A binder at this site has to cover exposed leucine, isoleucine and aromatic side chains while accommodating the charged and polar groups among them. The site spans helices, strands and loops of an Mce-associated membrane protein from Amycolatopsis, and the binder is a nanobody. Nothing here is measured: every structure and every effect on binding is a prediction.

Target sequence: MKAMTRIAAFLAAVATASAAWFGYSWWDASNDDGVARATVREEALQVGRQAVAALTTLDYRQAEQGYQNWLNLSGGALHDELARDREGGLGRIGQAKTVTTGRVVDAAVTEVDSGGGTAEVIASVELEVRPEGGEAVTKHNRFRAGLNRTPDGWRVTSLGQVPVTDTGKR

Starting nanobody: EVQLVESGGGLVQPGRSLTLSCAASGIASVFTADGWYRQAPGKQRELVAAISGVFTGYADSVKGRFTISRDNAKNSIYLQMNSLRPEDTALYYCARDDFLYGGHDYWGQGTQVTVSS

The predicted pose of the binder on its target:
């Protein structure tokens, strides 16, 4: 009877330890990957929202500071193109004499690479366009933004308007 | 003021290729969105292809056959149309949206593409 009781206790202990080990291993693997990816996704979302709002905002009365803000938010090809076109860009801002304000209504992260170094954000933006001395007009656009993670934070490396079927009307 | 002038339309046989060009006045910025649209008689104008920054988009009916591109140095937008079909027959327009600078859509006059034997 003692040998049977010890065998039963041993088998119960093994089963308990196996269940605990399996649950811990599953929990550890799930938590590490899920938390890391969710954190990167949330960071990309927040930066993407702020960057798209800033990149769709134009105040001709503060053109130099606004353009510098675009440069600071951008990296890679987008930054290089903005830098190359700075003088021309400031000239166009001054000639347009418009205050455009981009407000992100909704946004989502559509891609995050496996290393968490790049992401893509799509955003629905309400644009309020106010010419000097005129009434504002409200427009709705969708944008895609490519982001790269750098040691100093996320940078927007590409921006593009997403076409919609009703934008083709005259 | 932006002006858009299309060219390259014409009469072609089914299965052939054609390249449309759109010459734009004024330099595109990183914020400029360009597109090709078409309108067949009695139908609504439809988007064919769009380009904005590095992103492109296509109507389902032309995916795999048509390619949009933009050359900023030449201020030109292109539509490469391969494997043309009779249902591609339409008046093709180039369009540009400068959303930051007043939000105006600019349109060309159009170039006719006819696909017929």
């Amino acid at each position: 009877m003692k040998a049977m009781t010890r065998i039963a206790a041993f088998l119960a202990a093994v089963a308990t330890a196996s269940a605990a080990w399996f649950g811990y291993s599953w929990w550890d693997a799930s938590n590490d990957d899920g938390v890391a990816r969710a954190t990167v996704r949330e960071e990309a979302l927040q930066v993407g929202r702020q960057a798209v709002a800033a990149l769709t905002t134009l105040d001709y009365r503060q053109a130099e500071q606004g353009y510098q803000n675009w440069l600071n938010l951008s990296g890679g090809a987008l930054h290089d193109e903005l830098a190359r076109d700075r003088e021309g860009g400031l000239g166009r801002i001054g000639q347009a004499k418009t205050v455009t304000t981009g407000r992100v209504v909704d946004a989502a992260v559509t891609e995050v690479d496996s290393g968490g170094g790049t992401a893509e954000v799509i955003a629905s933006v309400e644009l309020e366009v106010r010419p000097e001395g005129g009434e504002a007009v409200t427009k709705h656009n969708r944008f895609r933004a490519g982001l790269n993670r750098t040691p100093d934070g996320w940078r927007v490396t590409s921006l593009g308007q997403v076409p919609v079927t009703d934008t083709g009307k005259r | 003021e932006v002006q858009l002038v299309e060219s390259g339309g014409g009469l072609v046989q089914p299965g052939r290729s054609l390249t449309l060009s759109c010459a734009a006045s004024g330099i595109a910025s990183v914020f400029t969105a360009d597109g090709w649209y078409r309108q067949a008689p009695g139908k609504q104008r439809e988007l064919v292809a769009a380009i904005s920054g590095v992103f492109t988009g296509y109507a389902d009916s032309v995916k795999g056959r048509f390619t949009i591109s933009r050359d900023n140095a030449k201020n030109s937008i292109y539509l490469q149309m391969n494997s043309l079909r009779p249902e591609d027959t339409a008046l093709y327009y180039c369009a540009r949206d400068d959303f930051l600078y007043g939000g105006h859509d600019y349109w060309g006059q159009g170039t006719q593409v006819t696909v017929s034997s």

Residues are numbered sequentially along each chain, without an antibody numbering scheme. Each trial makes one replacement in the current lead, the best nanobody up to that point, and is compared with it.

## Trial 1: Gly102

Annotation for threonine in place of Gly102: predicted to enhance affinity. This CDR3 glycine only grazes the target's Thr98 and Val129, and threonine only grazes Val129, so the contacts do not explain the gain. One possibility is that threonine limits the loop's flexibility. Thr102 is carried forward.

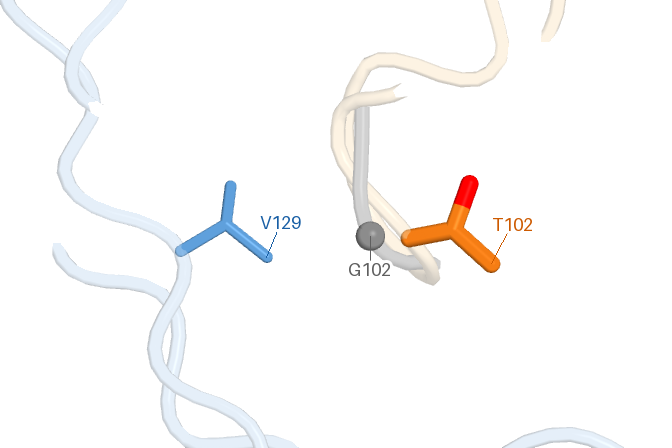
Threonine in place of Gly102 near target Val129, with the old residue in gray, the new one in orange and the target in blue. These views use one predicted model apiece and draw its polar contacts as dashes; only those that persist from model to model count as bonds in the text.

## Trial 2: Gly57

With aspartate in place of Gly57, the modelled association with the target seems to improve. Glycine at this CDR2 position has no lasting contact, whereas aspartate forms a salt bridge with target Arg144 and rests against Pro163. Binder Arg45, in the framework, also gains a backbone hydrogen bond to target Thr167. The new charge pair is the likeliest source of the benefit, and Asp57 joins the current lead.

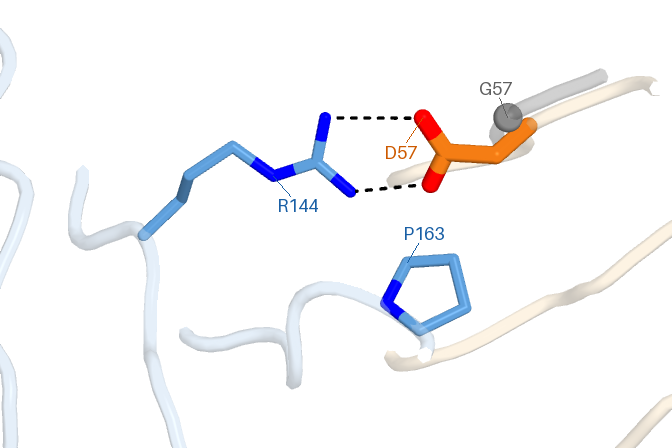
Aspartate in place of Gly57, with target Arg144 and Pro163.

## Trial 3: Tyr101

Checked in silico, phenylalanine in place of Tyr101 looks like a wash. Either ring at this CDR3 position lies against the target's Leu58, Arg92 and Ile93, with a backbone hydrogen bond to Thr98, and phenylalanine also reaches Ala96. The hydroxyl appears to add little. Tyr101 stays.

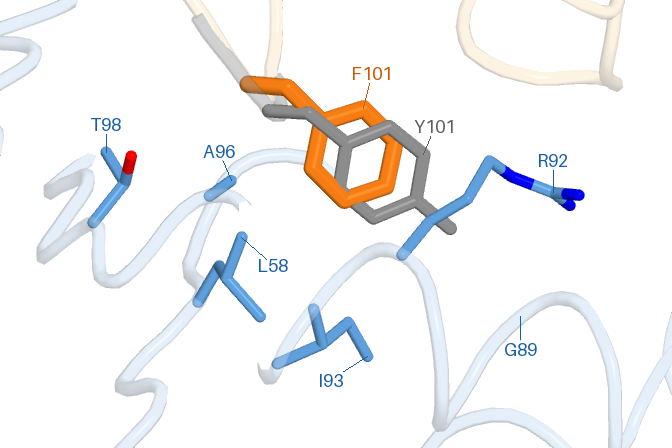
Phenylalanine in place of Tyr101, with target Leu58, Arg92, Ile93, Ala96 and Thr98.

## Trial 4: Asp57

With leucine in place of Asp57, the predicted interaction loses strength against the current lead. Leucine still meets target Pro163 but cannot form the salt bridge to Arg144, and the bond from binder Arg45 to target Thr167 disappears. Together with the glycine result, this suggests that charge matters more here than filling space. Asp57 is kept.

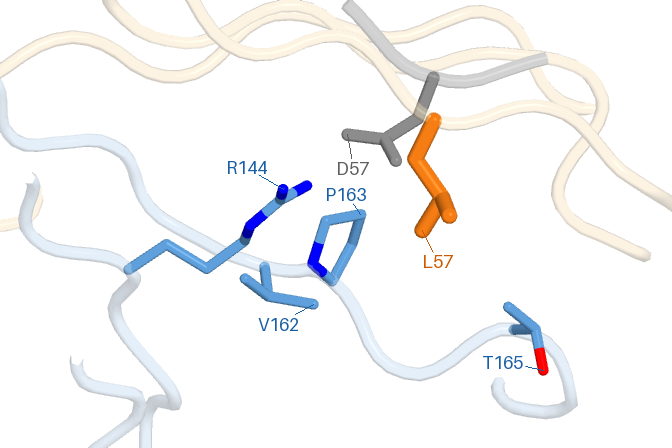
Leucine in place of Asp57, with target Arg144, Val162, Pro163 and Thr165.

## Trial 5: Ala50

With leucine in place of Ala50, computed affinity is seemingly about that of the current lead. The larger CDR2 side chain keeps target Pro163 and adds Val162, while binder Asp97 gains a hydrogen bond to target Asn141. Against that, binder Val30 and Arg45 lose their respective contacts with target Glu81 and Thr167. The changes may cancel, and Ala50 stays.

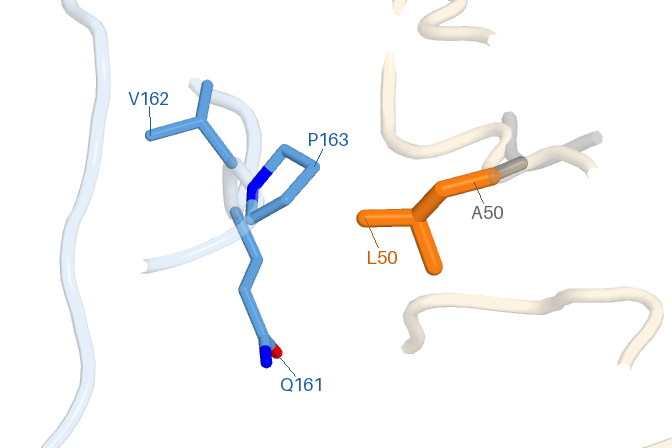
Leucine in place of Ala50, with target Gln161, Val162 and Pro163.

## Trial 6: Asp97

On trying glutamine in place of Asp97, binding holds roughly steady, per the model. The neutral amide keeps this CDR3 position's hydrogen bond to target Gln161 but gives up the salt bridge to Lys139. Binder Arg45 loses its bond to target Thr167, while binder Phe99 gains contact with target Leu159, which may partly compensate. Asp97 is retained.

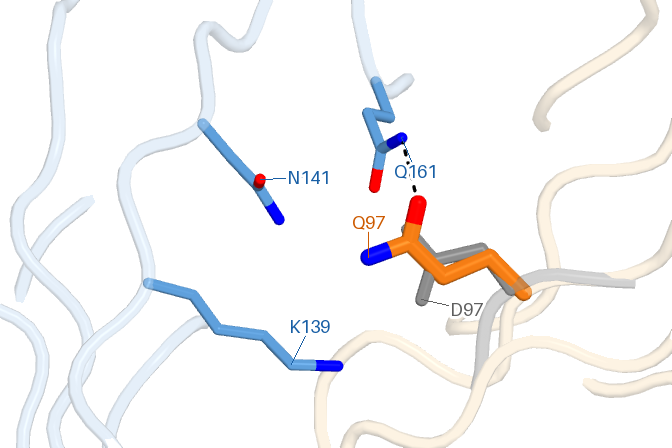
Glutamine in place of Asp97, with target Lys139, Asn141 and Gln161.

## Trial 7: Asp105

Annotation for glutamate in place of Asp105: predicted to be about affinity-neutral. This CDR3 aspartate forms a salt bridge with target Lys139, whereas the longer glutamate merely brushes Lys139 and Arg170. Binder Ala28 gains a backbone hydrogen bond to target Arg92, and binder Tyr101 reaches target Ala96. Either the bridge is worth little or these gains offset it. Asp105 stays.

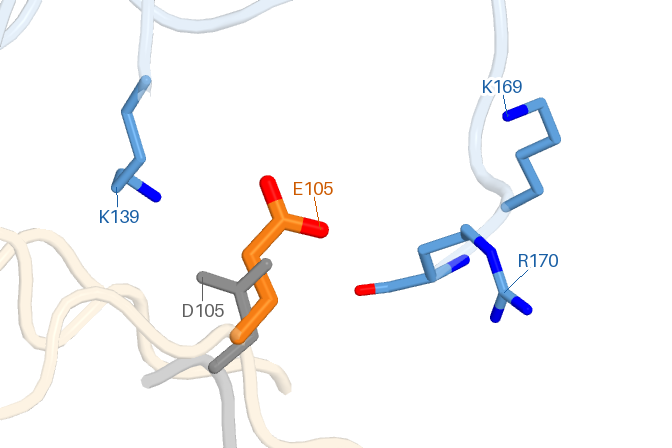
Glutamate in place of Asp105, with target Lys139, Lys169 and Arg170.

## Trial 8: Thr102

With tyrosine in place of Thr102, the computed association seems to improve. Threonine only skims target Val129. With tyrosine, position 102 makes a backbone hydrogen bond to target Lys139, taking over from binder Gly103, and neighbouring Tyr101 settles against target Ala96. Because the new bond involves the backbone, the gain may come from how CDR3 sits more than from the ring itself. Tyr102 is carried forward with Asp57.

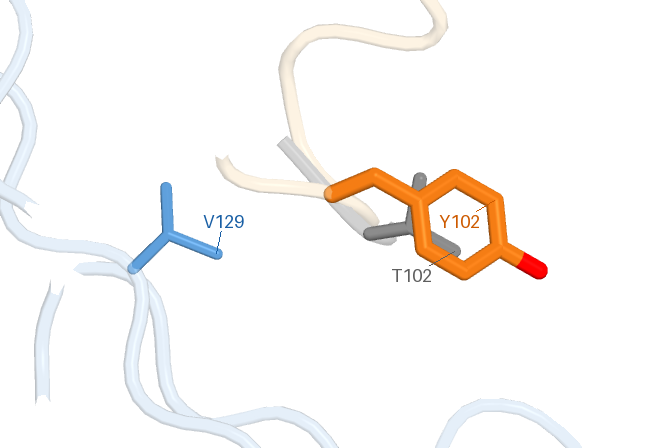
Tyrosine in place of Thr102, with target Val129.

## Trial 9: Phe55

Checked in silico, aspartate in place of Phe55 looks like a downgrade. The CDR2 ring covers target Arg144 and the strand residues Ser158, Leu159 and Gly160. Aspartate trades that coverage for a salt bridge to Arg144, CDR1 contacts rearrange, and binder Asp97 loses its bond to target Gln161. With binder Asp57 already beside the arginine, another acid probably cannot repay the lost packing. Phe55 stays.

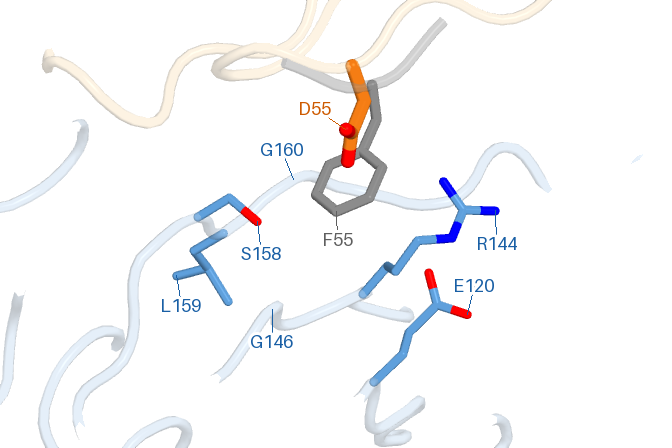
Aspartate in place of Phe55, with target Glu120, Arg144, Ser158, Leu159 and Gly160.

## Trial 10: Val30

With proline in place of Val30, the modelled interaction is weaker than the current lead's. This CDR1 valine nestles against Leu78, Glu81 and Leu82 on a target helix, and proline retains only Glu81. Binder Tyr102 also loses its bond to target Lys139, although CDR3 gains some packing. Uncovering the leucines and constraining the backbone are both plausible costs. Val30 is kept.

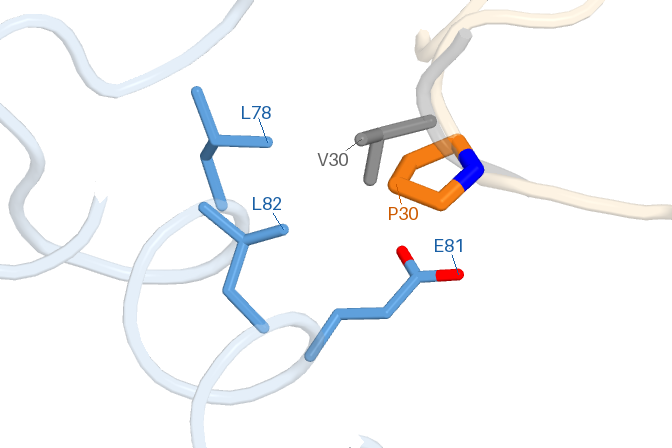
Proline in place of Val30, with target Leu78, Glu81 and Leu82.

## Trial 11: Phe55

With tyrosine in place of Phe55, predicted affinity seemingly matches the current lead's. The ring preserves the contacts with target Arg144 and Ser158 through Gly160, and the hydroxyl adds hydrogen bonds to Ser158 and the backbone of Gly146. These may only repay the cost of removing the hydroxyl from water. Phe55 remains.

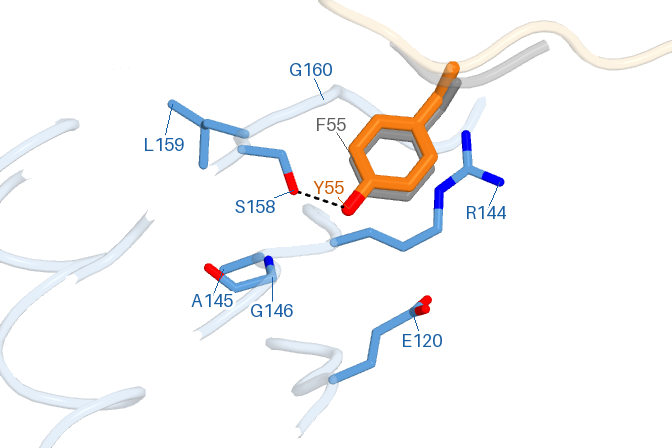
Tyrosine in place of Phe55, with target Arg144, Gly146, Ser158, Leu159 and Gly160.

## Trial 12: Ser29

On trying leucine in place of Ser29, binding drops, per the model. The CDR1 serine hardly reaches target Arg92, while leucine leans on target Trp70. Despite this and other new contacts, binder Val30 leaves target Leu78 and binder Tyr102 loses its bond to target Lys139. The added bulk may unsettle a better arrangement of the loops. Ser29 stays.

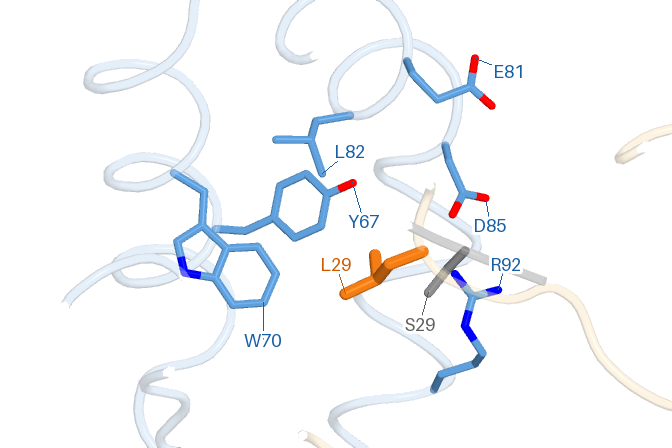
Leucine in place of Ser29, with target Trp70, Leu82 and Arg92.

## Trial 13: Gly53

Annotation for asparagine in place of Gly53: predicted to reduce affinity sharply. Glycine at this CDR2 position grazes target Leu159, and asparagine adds only a glancing contact with Glu81, but the nanobody shifts on the target. Binder Val54 now engages target Arg144 and Ser158, while binder Val30, Phe31 and Leu47 part from target Leu78, Leu55 and Pro163, respectively. The original fit probably needs glycine's small size or backbone freedom. Gly53 is kept.

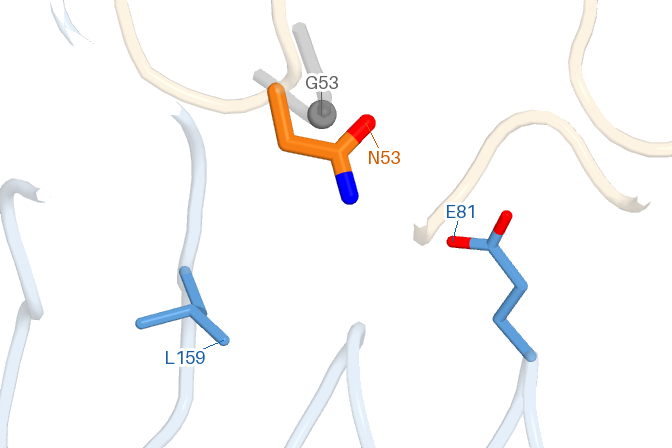
Asparagine in place of Gly53, with target Glu81 and Leu159.

## Trial 14: Leu100

With asparagine in place of Leu100, the predicted association seems to deteriorate. This CDR3 leucine tucks against target Thr56, Leu58 and Trp70. Asparagine keeps the backbone hydrogen bond to target Thr100 and adds one to Thr98, but loses the side-chain packing. Bonds from binder Asp97 to target Gln161 and from binder Tyr102 to target Lys139 also go. Though similar in size, a polar amide appears ill suited to this largely nonpolar patch. Leu100 stays.

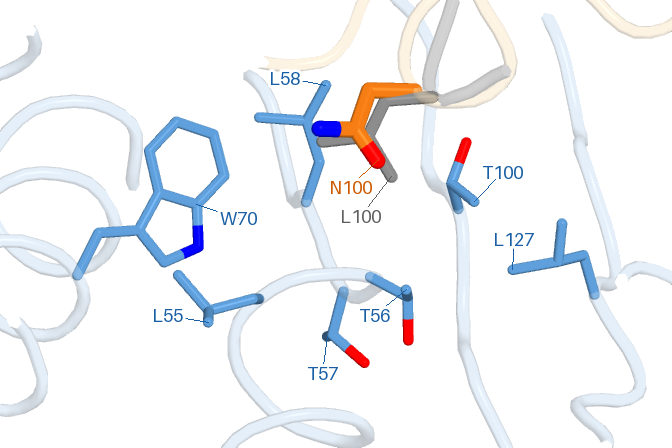
Asparagine in place of Leu100, with target Thr56, Leu58, Trp70 and Thr100.

## Trial 15: Tyr102

Checked in silico, lysine in place of Tyr102 looks like an even trade. Lysine maintains the backbone hydrogen bond to target Lys139, although binder Tyr101 loses its own to target Thr98. That such different side chains fare alike supports the idea that backbone placement counts for more than aromatic character here. Tyr102 remains.

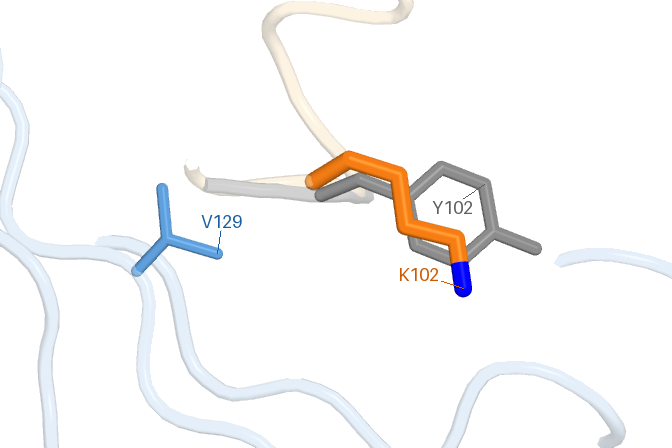
Lysine in place of Tyr102, with target Val129.

## Trial 16: Tyr101

With leucine in place of Tyr101, the computed interaction keeps about the strength of the current lead. Leucine holds on to target Ile93 and Ala96 and the backbone bond to Thr98, but no longer reaches Leu58 or Arg92. As phenylalanine is also tolerated, a moderately large hydrophobic group appears sufficient. Tyr101 stays.

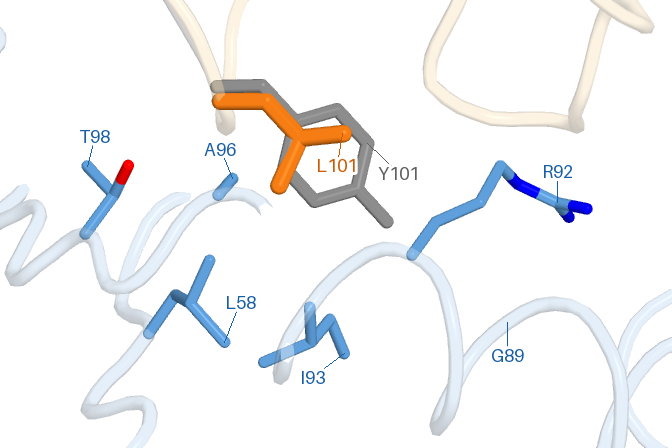
Leucine in place of Tyr101, with target Leu58, Arg92, Ile93, Ala96 and Thr98.

## Trial 17: Asp97

With isoleucine in place of Asp97, modelled affinity is seemingly lower than the current lead's. The salt bridge to target Lys139 and the hydrogen bond to Gln161 give way to simple contact with Gln161. The backbone bond to Lys139 also passes from binder Tyr102 back to Gly103. A nonpolar side chain probably serves these polar partners poorly. Asp97 is kept.

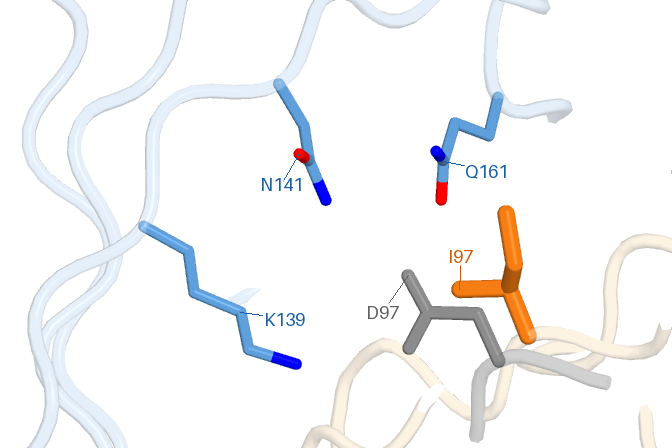
Isoleucine in place of Asp97, with target Lys139, Asn141 and Gln161.

## Trial 18: Asp97

On trying glutamine in place of Asp97, now with Tyr102 in the binder, binding falls, per the model. As in trial 6, glutamine keeps the bond to target Gln161 and loses the bridge to Lys139. This time the backbone bond to Lys139 also reverts from binder Tyr102 to Gly103, and binder Tyr101 leaves target Ala96. Aspartate may support the loop arrangement that comes with Tyr102, which would explain why the same replacement is neutral alongside Thr102. Asp97 stays.

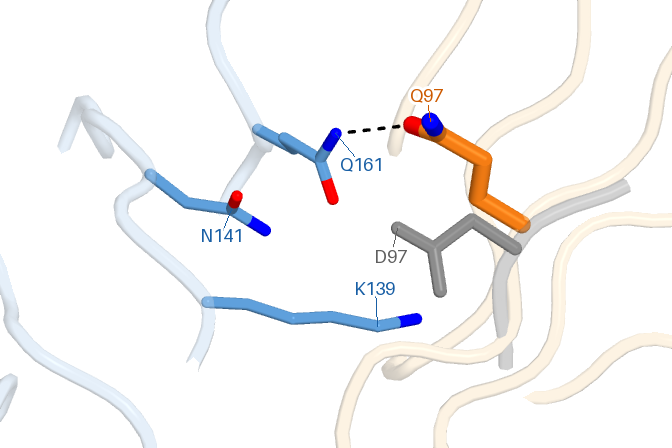
Glutamine in place of Asp97, with target Lys139, Asn141 and Gln161.

## The best-ranked design

The best design overall is the lead from trial 8, with aspartate in place of Gly57 and tyrosine in place of Gly102. It is predicted to bind far better than the starting nanobody, and its interface is modelled with confidence.

Final sequence: EVQLVESGGGLVQPGRSLTLSCAASGIASVFTADGWYRQAPGKQRELVAAISGVFTDYADSVKGRFTISRDNAKNSIYLQMNSLRPEDTALYYCARDDFLYYGHDYWGQGTQVTVSS

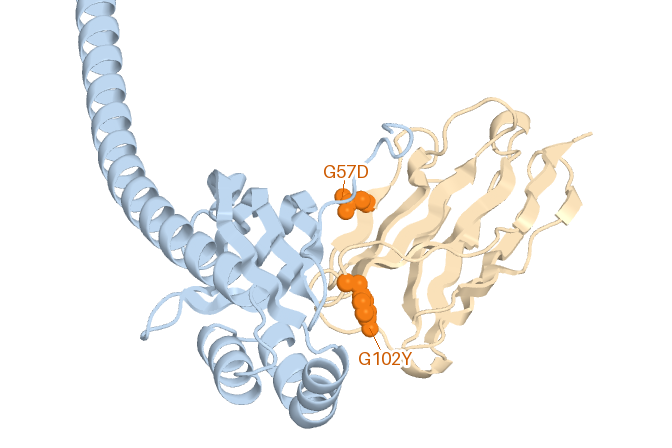
The final complex, with the target in pale blue, the binder in pale orange and the changed side chains, Asp57 and Tyr102, as orange spheres.

## What this target wants from a binder

The predictions favor hydrophobic contact from all three binder loops: valine at 30 against target Leu78 and Leu82, phenylalanine or tyrosine at 55 over target Arg144 and Ser158 through Gly160, and leucine at 100 against target Leu58 and Trp70. Binder Phe31, Ser52 and Phe99 also sit in the interface but are untested.

They also favor aspartate at binder positions 57 and 97, facing target Arg144 and Lys139 respectively, with the charge at 97 mattering once the binder carries Tyr102. Binder position 102 does equally well with tyrosine or lysine, both of which allow the backbone bond to target Lys139, and position 101 accepts tyrosine, phenylalanine or leucine.

The binder replacement most strongly disfavored is asparagine at 53, where glycine is best left alone. The predictions also argue against leucine at 29 or 57, proline at 30, aspartate at 55, isoleucine at 97 and asparagine at 100. Extra contacts alone, as with leucine at 50 or tyrosine at 55, need not raise predicted affinity.